# A nanobody against a Lactococcus DUF1934 protein

The starting design was a 124-residue nanobody that lay across the strands of its target, a DUF1934 family protein from Lactococcus, making contact mainly through CDR3. All structures and binding outcomes described here were computed, not measured.

Target sequence: MIKITIHNDIRIGTDKDSIHDVFFGEKKENSGKIILLYHNAADEKVLLKCDNKEVSMTRYTKPPTTMRFCTDKKTSFHYEGLGALSVLTKKLVINDKNNEVFLTYQLIQNTLKIGDYRMHVFWQEV

Starting design: QVQLQESGGGLVQAGESLRLSCAASGGNISNYSMGWFRQAPGKEREFVASIRVSSGTRYAMDFVKGRFTISRDNSKNTLYLQMNSLKPEDTAVYYCAASWTRRAILFFFHKIYWGQGTQVTVSS

Here is the predicted structure of the unmutated complex.
């Protein structure tokens, strides 16, 4: 069983927020790829995948919703109610020796920046 | 799961005021950050205003700043949007939203719960 700690810093305009979440789930490791599996507070299954170049986070809605984070290109996803959103990943650090991922990104709807985001994921065996 | 129902929309003249309500059931709004969005015909739904569950801090987009005020009444399990000095460009369907995150409504790793919408029409 893995304790997963997720910190998010969010800035929308001049407004700033910090979110701390703790989840319990499972870790799988295959060929340098780390997979974290947990249920969020809404009881949705979430899959977080990390490799050397990309992090993805899938919420198992119907159909599944996946955000992809990589620094070499903008990605997009469809968010029900808001349509297509673009993800511009500014920094991505995967430190598997310390069981952590750090990333910063922006979300954009059309040409409108919605906010600036910073995410830190840390996991530990319990 | 929380269910949201908006009310209080209608037809008003430019310069008038309107108060929207969003009644919640199946969950306590004190556990959610809440917000208002709007969608004009043929346009994407856009963020209007939010209130954080943890601090009560309010934020509104510049196009409504000073005119719209978000508030909540936890005892009635209801979110409000007070809309003053209404303009024809405020004409839209207004949606209430609740974010699973305790702070930010626009955090897309967590679920957003949407209401059904209420029409606001502002004539010149």
């Amino acid at each position: 069983m893995i304790k997963i700690t997720i910190h998010n810093d969010i800035r929308i305009g001049t407004d700033k927020d910090s979110i701390h979440d703790v989840f319990f789930g499972e870790k799988k490791e295959n060929s340098g790829k780390i997979i974290l599996l947990y249920h969020n507070a809404a009881d949705e299954k979430v899959l977080l995948k990390c490799d050397n170049k990309e992090v993805s986070m899938t919420r198992y809605t119907k159909p599944p919703t996946t955000m992809r984070f990589c620094t070499d290109k903008k990605t997009s996803f469809h968010y029900e109610g808001l349509g297509a959103l673009s993800v511009l990943t500014k920094k991505l650090v995967i430190n598997d020796k310390n069981n952590e991922v750090f990333l910063t990104y922006q979300l954009i709807q059309n040409t409108l920046k919605i906010g600036d985001y910073r995410m830190h994921v840390f996991w530990q065996e319990v | 799961q929380v269910q949201l129902q908006e009310s209080g929309g209608g037809l008003v003249q430019a310069g008038e005021s309107l108060r929207l309500s969003c009644a919640a059931s199946g969950g306590n709004i004190s556990n959610y950050s809440m917000g208002w969005f709007r969608q004009a015909p043929g346009k994407e739904r856009e963020f209007v205003a939010s209130i954080r569950v943890s601090s009560g801090t309010r934020y509104a987009m510049d196009f409504v700043k000073g005119r719209f005020t978000i508030s909540r009444d936890n005892s009635k399990n209801t979110l409000y949007l007070q809309m003053n000095s209404l303009k024809p460009e405020d004409t839209a369907v207004y949606y209430c939203a609740a974010s699973w995150t305790r702070r930010a409504i626009l955090f897309f790793f967590h679920k957003i719960y949407w209401g059904q919408g209420t029409q606001v029409t502002v004539s010149s």

Numbering is sequential along each chain, not by an antibody scheme. The binder's Leu106, Phe107, Phe108 and Phe109 covered a largely hydrophobic surface that included target Ile10, Ile19, Met57 and Tyr79. In CDR2, Arg52 formed salt bridges with target Asp15 and Asp17, while framework residues Phe37, Arg45 and Trp114 gathered around target Leu82.

Each trial modified the parent sequence, meaning the best design up to that point. Only substitutions from trials that improved on it were carried forward.

## The flanks of CDR3 and CDR2

In trial 1, Ile112→Val was predicted to be harmless, with no gain. Valine is one carbon shorter, yet it rested against target Tyr79 as isoleucine had, which suggests that the extra carbon contributed little. Elsewhere, binder Arg103 lost its packing against target Asp17.

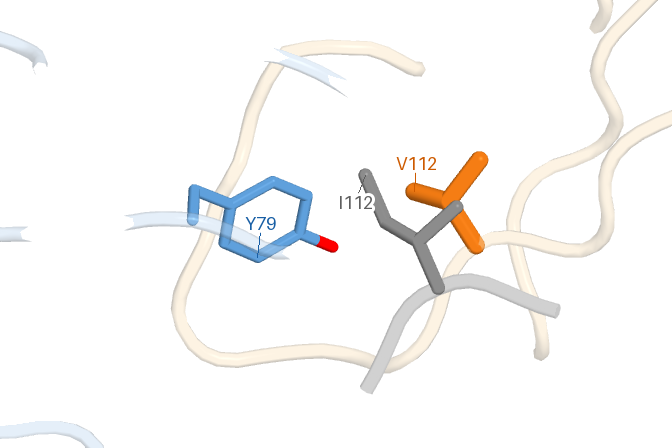
Ile112→Val beside target Tyr79, with the old side chain in gray, the new one in orange and the target in blue. Throughout, dashed lines are the polar contacts of just the one model drawn; the description keeps to bonds found in a majority of the models.

Trial 2 combined Thr57→Lys, His110→Ser and Ile112→Leu and gave a better predicted binder, which became the parent sequence. Ser110 preserved a backbone hydrogen bond to target Tyr79, and Leu112 still leaned on that residue. Thr57 had touched target Asp15, whereas Lys57 only grazed target Lys16. Binder Met61 reached target Leu112, but binder Arg52 and Ala104 lost hydrogen bonds and Leu106 left target Ile12. A positive charge may suit the acidic strand beside CDR2, although the contacts did not clearly explain the gain and no single substitution could be credited.

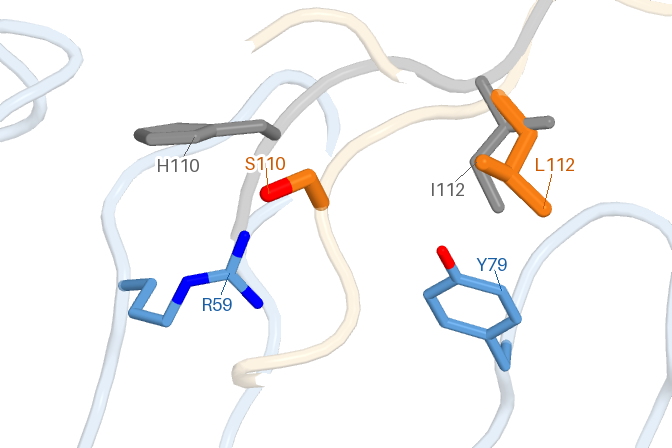
His110→Ser and Ile112→Leu near target Arg59 and Tyr79, with the old binder superimposed on the new pose.

## CDR3 on the hydrophobic face

With Tyr59→Arg, Phe108→Trp and Ser110→Leu in trial 3, predicted binding was weaker. The binder's Arg59 stayed against target Ile12 and added a hydrogen bond to its backbone. Trp108 retained a backbone hydrogen bond to target Arg59, settled among target residues including Met57, Met67 and Phe77, and hydrogen-bonded to target Tyr105. Leu110 kept the backbone bond to target Tyr79, while binder Phe109 lost target Met67. The large indole may have displaced its neighbor, but any of the three substitutions could have been responsible. Additional contacts did not guarantee a better design.

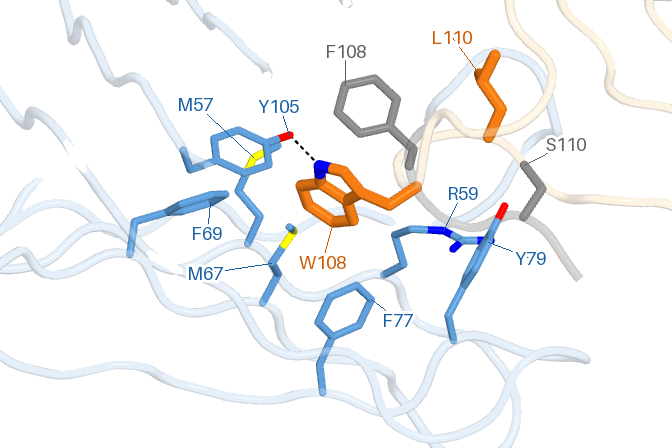
Phe108→Trp and Ser110→Leu among target Met57, Arg59, Met67, Phe77, Tyr79 and Tyr105.

Trial 4 introduced Trp100→Tyr, Leu106→Pro and Phe109→Met, and predicted binding stayed about level. Tyr100 lost the faint contact that tryptophan had made with target Ala42. Pro106 kept target Ile114 and the backbone hydrogen bond to target Tyr117, and also met target Leu82. Phe109 had rested on target Met67, whereas the flexible Met109 reached target Asn8, Met57 and Met119. One largely hydrophobic arrangement appeared to have replaced another of similar value.

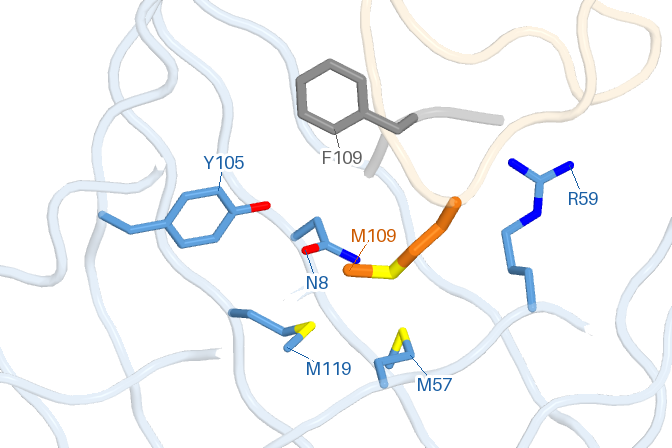
Phe109→Met with target Asn8, Met57, Arg59, Tyr105 and Met119, the old binder overlaid on the new pose.

Phe108→Leu, in trial 5, made little difference to predicted binding. Leucine maintained the backbone hydrogen bond to target Arg59 and nestled among target Phe77, Tyr79, Leu85 and Leu107. This pocket apparently accepted an aliphatic side chain in place of an aromatic one.

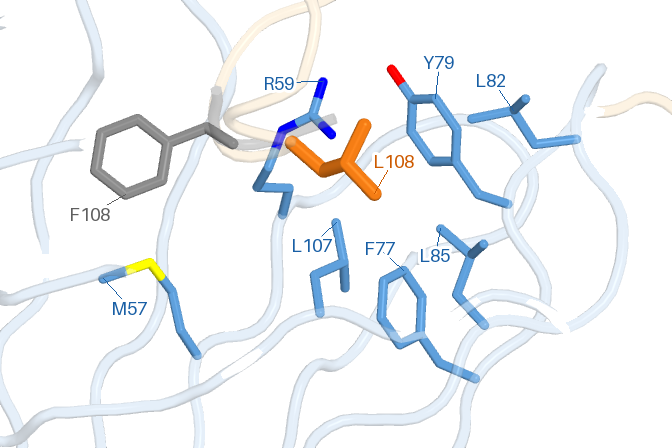
Phe108→Leu amid target Arg59, Phe77, Tyr79, Leu82, Leu85 and Leu107.

In trial 6, Phe107→Ala was predicted to be neutral. The ring had covered target Asn8, Ile10 and Ile19, and alanine only brushed the two isoleucines. Meanwhile, binder Arg52 gained contacts with target Lys16 and Asp17, and binder Glu44 hydrogen-bonded to the backbone of target Ala84. Either these compensated, or the ring had contributed less than its size suggested.

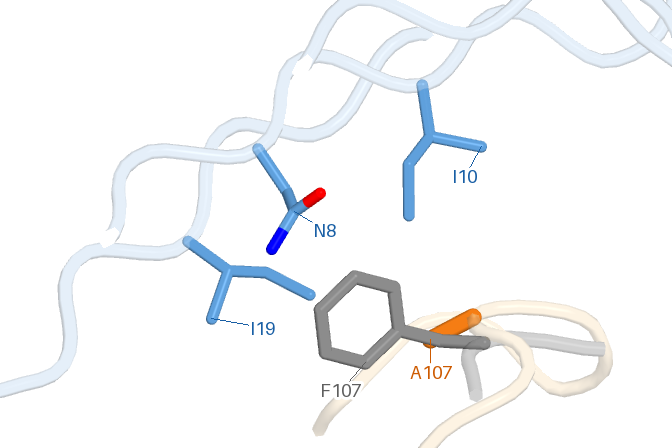
Phe107→Ala facing target Asn8, Ile10 and Ile19.

## The alanine loop and the central strands

Trial 7 tested Thr101→Asp, which was predicted to be helpful and entered the parent sequence. Threonine had made no consistent contact, and aspartate only skimmed target Ala41. Elsewhere, binder Leu106 gained target Ile10, and binder Tyr59 shifted from target Ile12 to Asp15. Binder Phe108 gained target Ile114 but lost its backbone bond to target Arg59. So light a direct contact could hardly explain the improvement, and the aspartate may instead have influenced how CDR3 sat.

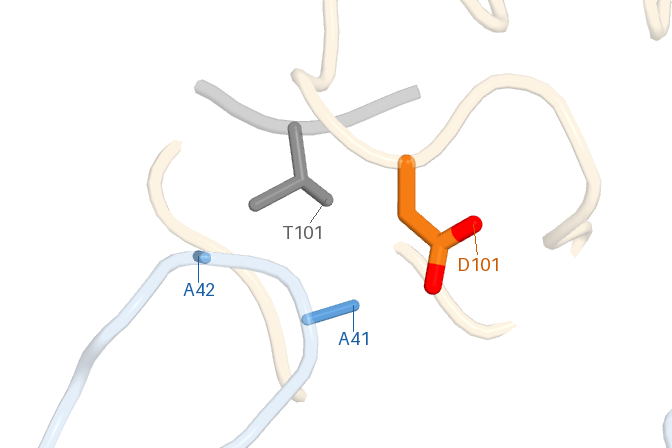
Thr101→Asp next to target Ala41 and Ala42.

After Leu106→Gly in trial 8, predicted binding was essentially unchanged. The side-chain contact with target Ile10 disappeared, and glycine made a backbone hydrogen bond to target Tyr117. Such a bond needs no side chain, and it may have offset the lost packing in this parent sequence.

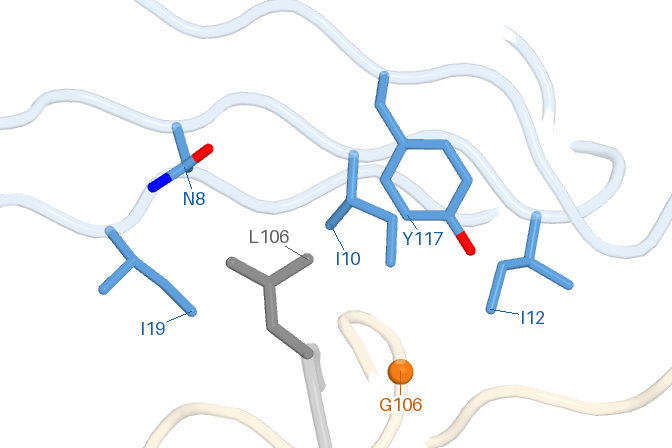
Leu106→Gly with target Asn8, Ile10, Ile12, Ile19 and Tyr117.

Phe108→Lys, in trial 9, produced neither a better nor a poorer predicted binder. Phenylalanine had occupied the pocket lined by target Tyr79, Leu82, Leu85, Leu107 and Ile114. Lysine instead lay along target Ile19 and formed a salt bridge with target Asp21, while binder Phe109 moved against target Phe77, Tyr79 and Leu107. The charge was probably tolerated because it stayed outside the pocket and a neighboring ring took over.

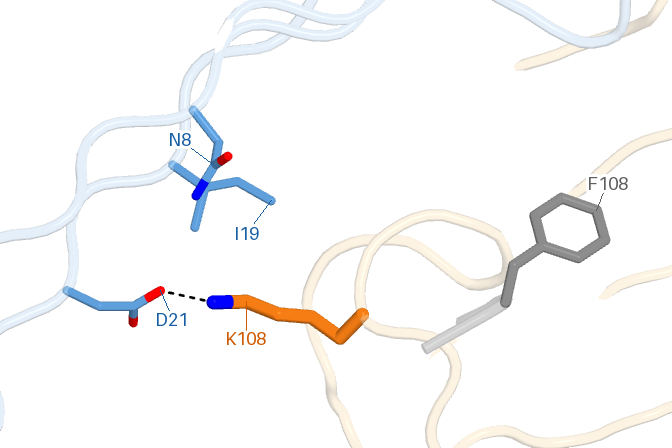
Phe108→Lys near target Asn8, Ile19 and Asp21, with the old binder superimposed on the new pose.

In trial 10, Phe107→Leu made predicted binding stronger and was carried forward. By this stage, Phe107 no longer had a stable contact with the target. Leucine engaged target Asn8, Ile10, Ile19 and Tyr117. Since alanine had brought no gain in an earlier parent sequence, a plausible reading is that a medium-sized aliphatic side chain fitted more easily than the ring while still reaching the surface.

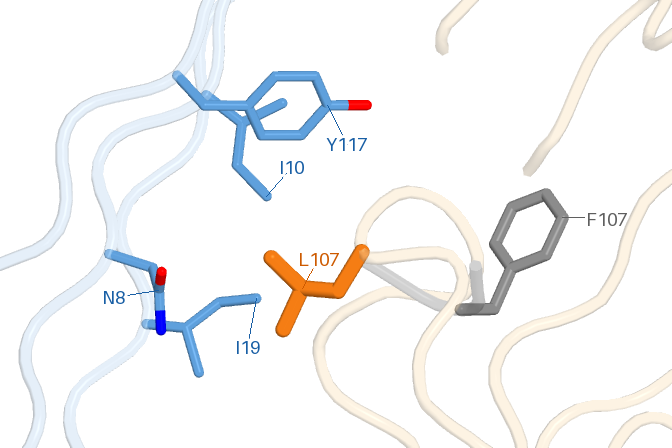
Phe107→Leu with target Asn8, Ile10, Ile19 and Tyr117, the old binder overlaid on the new pose.

Trial 11 applied Leu106→Gly to this new parent sequence and yielded a poorer predicted binder. Leu106 had now been touching target Ile10 and Ile12 as well as making the backbone hydrogen bond to target Tyr117. Glycine kept none of these contacts, and binder Leu107 lost target Ile19. The substitution that was neutral in trial 8 seemingly had more to disrupt here, showing that tolerance can depend on the surrounding sequence.

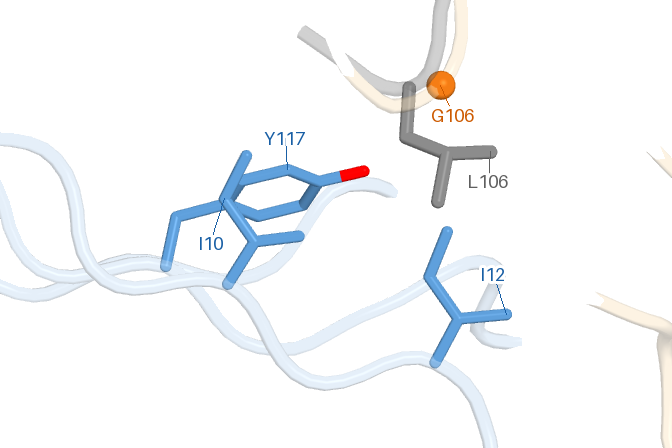
Leu106→Gly opposite target Ile10, Ile12 and Tyr117.

## The polar margins

With Ser110→Phe in trial 12, predicted binding was much weaker. The backbone hydrogen bond to target Tyr79 survived, and the ring added contact with target Asn40, so no lost contact accounted for the drop. The site bordered the target's polar Asn40, Glu44 and Arg59. A bulky nonpolar ring may have crowded these groups or shielded them from water without offering hydrogen bonds in return.

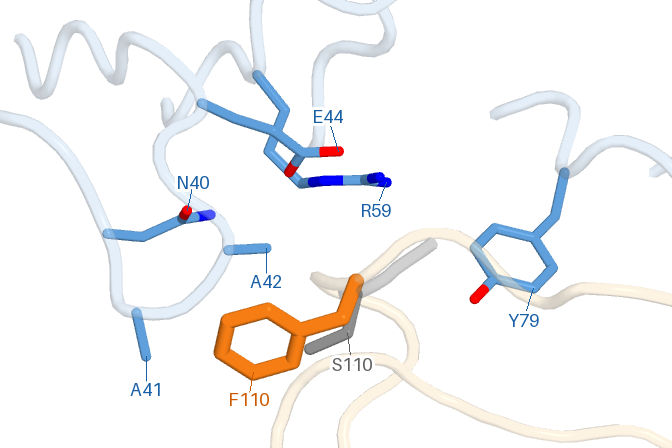
Ser110→Phe among target Asn40, Ala41, Ala42, Glu44, Arg59 and Tyr79.

Trp100→Arg, in trial 13, gave a better predicted binder and joined the parent sequence. Tryptophan had rested on target Ala41 and Ala42. Arginine touched only Ala42, but binder Lys111 gained a backbone hydrogen bond to target Glu44. No salt bridge appeared for the arginine. A flexible, water-compatible side chain may simply have let the rest of CDR3 settle better than an aromatic one did.

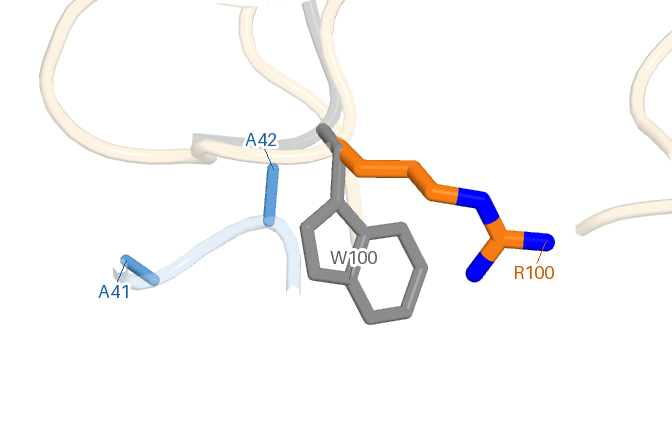
Trp100→Arg beside target Ala41 and Ala42.

In trial 14, Lys57→Glu was predicted to be harmful. Lysine had hydrogen-bonded to the backbone of target Lys16, whereas glutamate lost that bond and placed a negative charge near target Asp17. Repulsion from this acidic strand was a likely cause. The binder's Asp101, Arg103 and Leu106 also lost contacts, suggesting that the disturbance extended into CDR3.

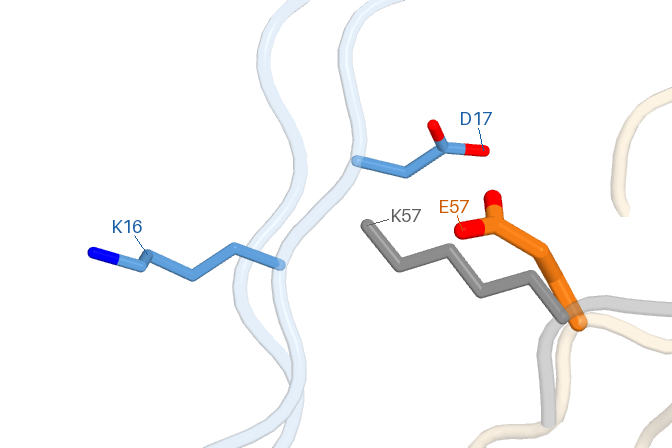
Lys57→Glu alongside target Lys16 and Asp17.

## The isoleucine patch

Leu106→Val, in trial 15, was predicted to be harmless but offered no advantage. Valine preserved the contacts with target Ile10 and Ile12 and the backbone hydrogen bond to target Tyr117. Unlike glycine in trial 11, it apparently supplied enough hydrophobic surface for this patch.

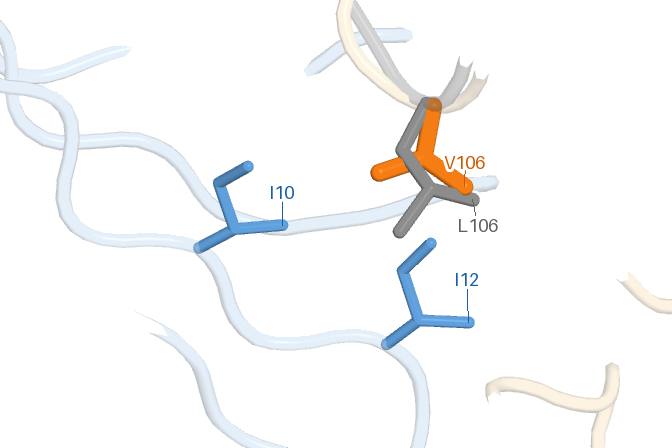
Leu106→Val against target Ile10 and Ile12.

Trial 16 tested Leu107→Ile, which left predicted binding about the same. Of leucine's partners, target Asn8, Ile10, Ile19 and Tyr117, isoleucine retained only Ile10. Other contacts were exchanged: binder Leu106, for example, traded target Ile10 for Tyr79, and binder Lys57 met target Asp17. The size and aliphatic character of this side chain may have mattered more than its exact partners.

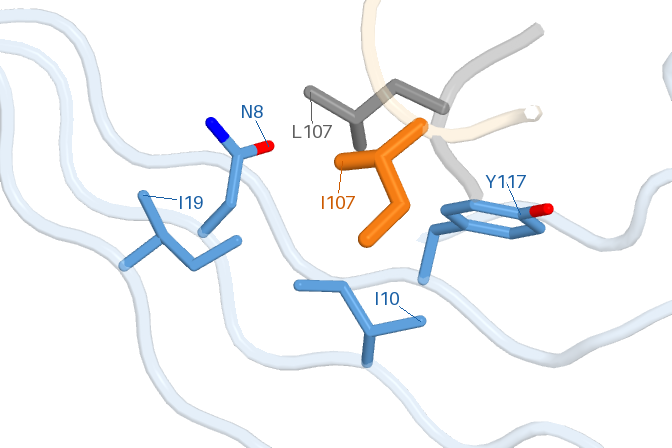
Leu107→Ile facing target Asn8, Ile10, Ile19 and Tyr117.

## The whole interface

The best design came from trial 13 and carried Thr57→Lys, Trp100→Arg, Thr101→Asp, Phe107→Leu, His110→Ser and Ile112→Leu. It was a far better predicted binder than the starting design, and its interface was modelled with confidence.

Final design: QVQLQESGGGLVQAGESLRLSCAASGGNISNYSMGWFRQAPGKEREFVASIRVSSGKRYAMDFVKGRFTISRDNSKNTLYLQMNSLKPEDTAVYYCAASRDRRAILLFFSKLYWGQGTQVTVSS

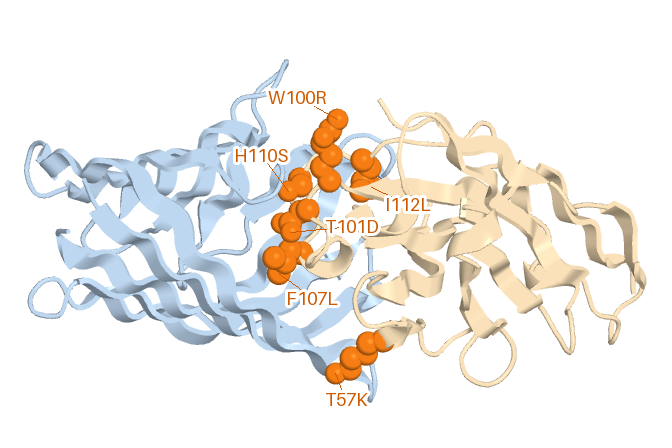
The final complex, with the target in pale blue, the binder in pale orange and the side chains that differ from the start as orange spheres.

The predictions favored a hydrophobic stretch at binder positions 106 to 109. Leucine or valine suited position 106 and leucine or isoleucine position 107, both near target Ile10. Phe108 occupied the pocket by target Tyr79, and Phe109 covered target Val46, Met57 and Met67, although both positions tolerated alternatives. An aliphatic residue at binder position 112 rested on target Tyr79, with framework Phe37 and Trp114 against target Leu82.

Around this core, the predictions favored polar side chains on the binder. Arg100 and Asp101 sat by the target's alanine loop, and Lys57 joined Arg52 and Lys65 along the strand bearing target Asp15 and Asp17. The small Ser110 hydrogen-bonded to target Asn40 and Glu44 in the final model. The predictions argued against a negative charge at binder position 57, glycine at 106 once Leu107 was in place, and above all a bulky nonpolar ring at 110.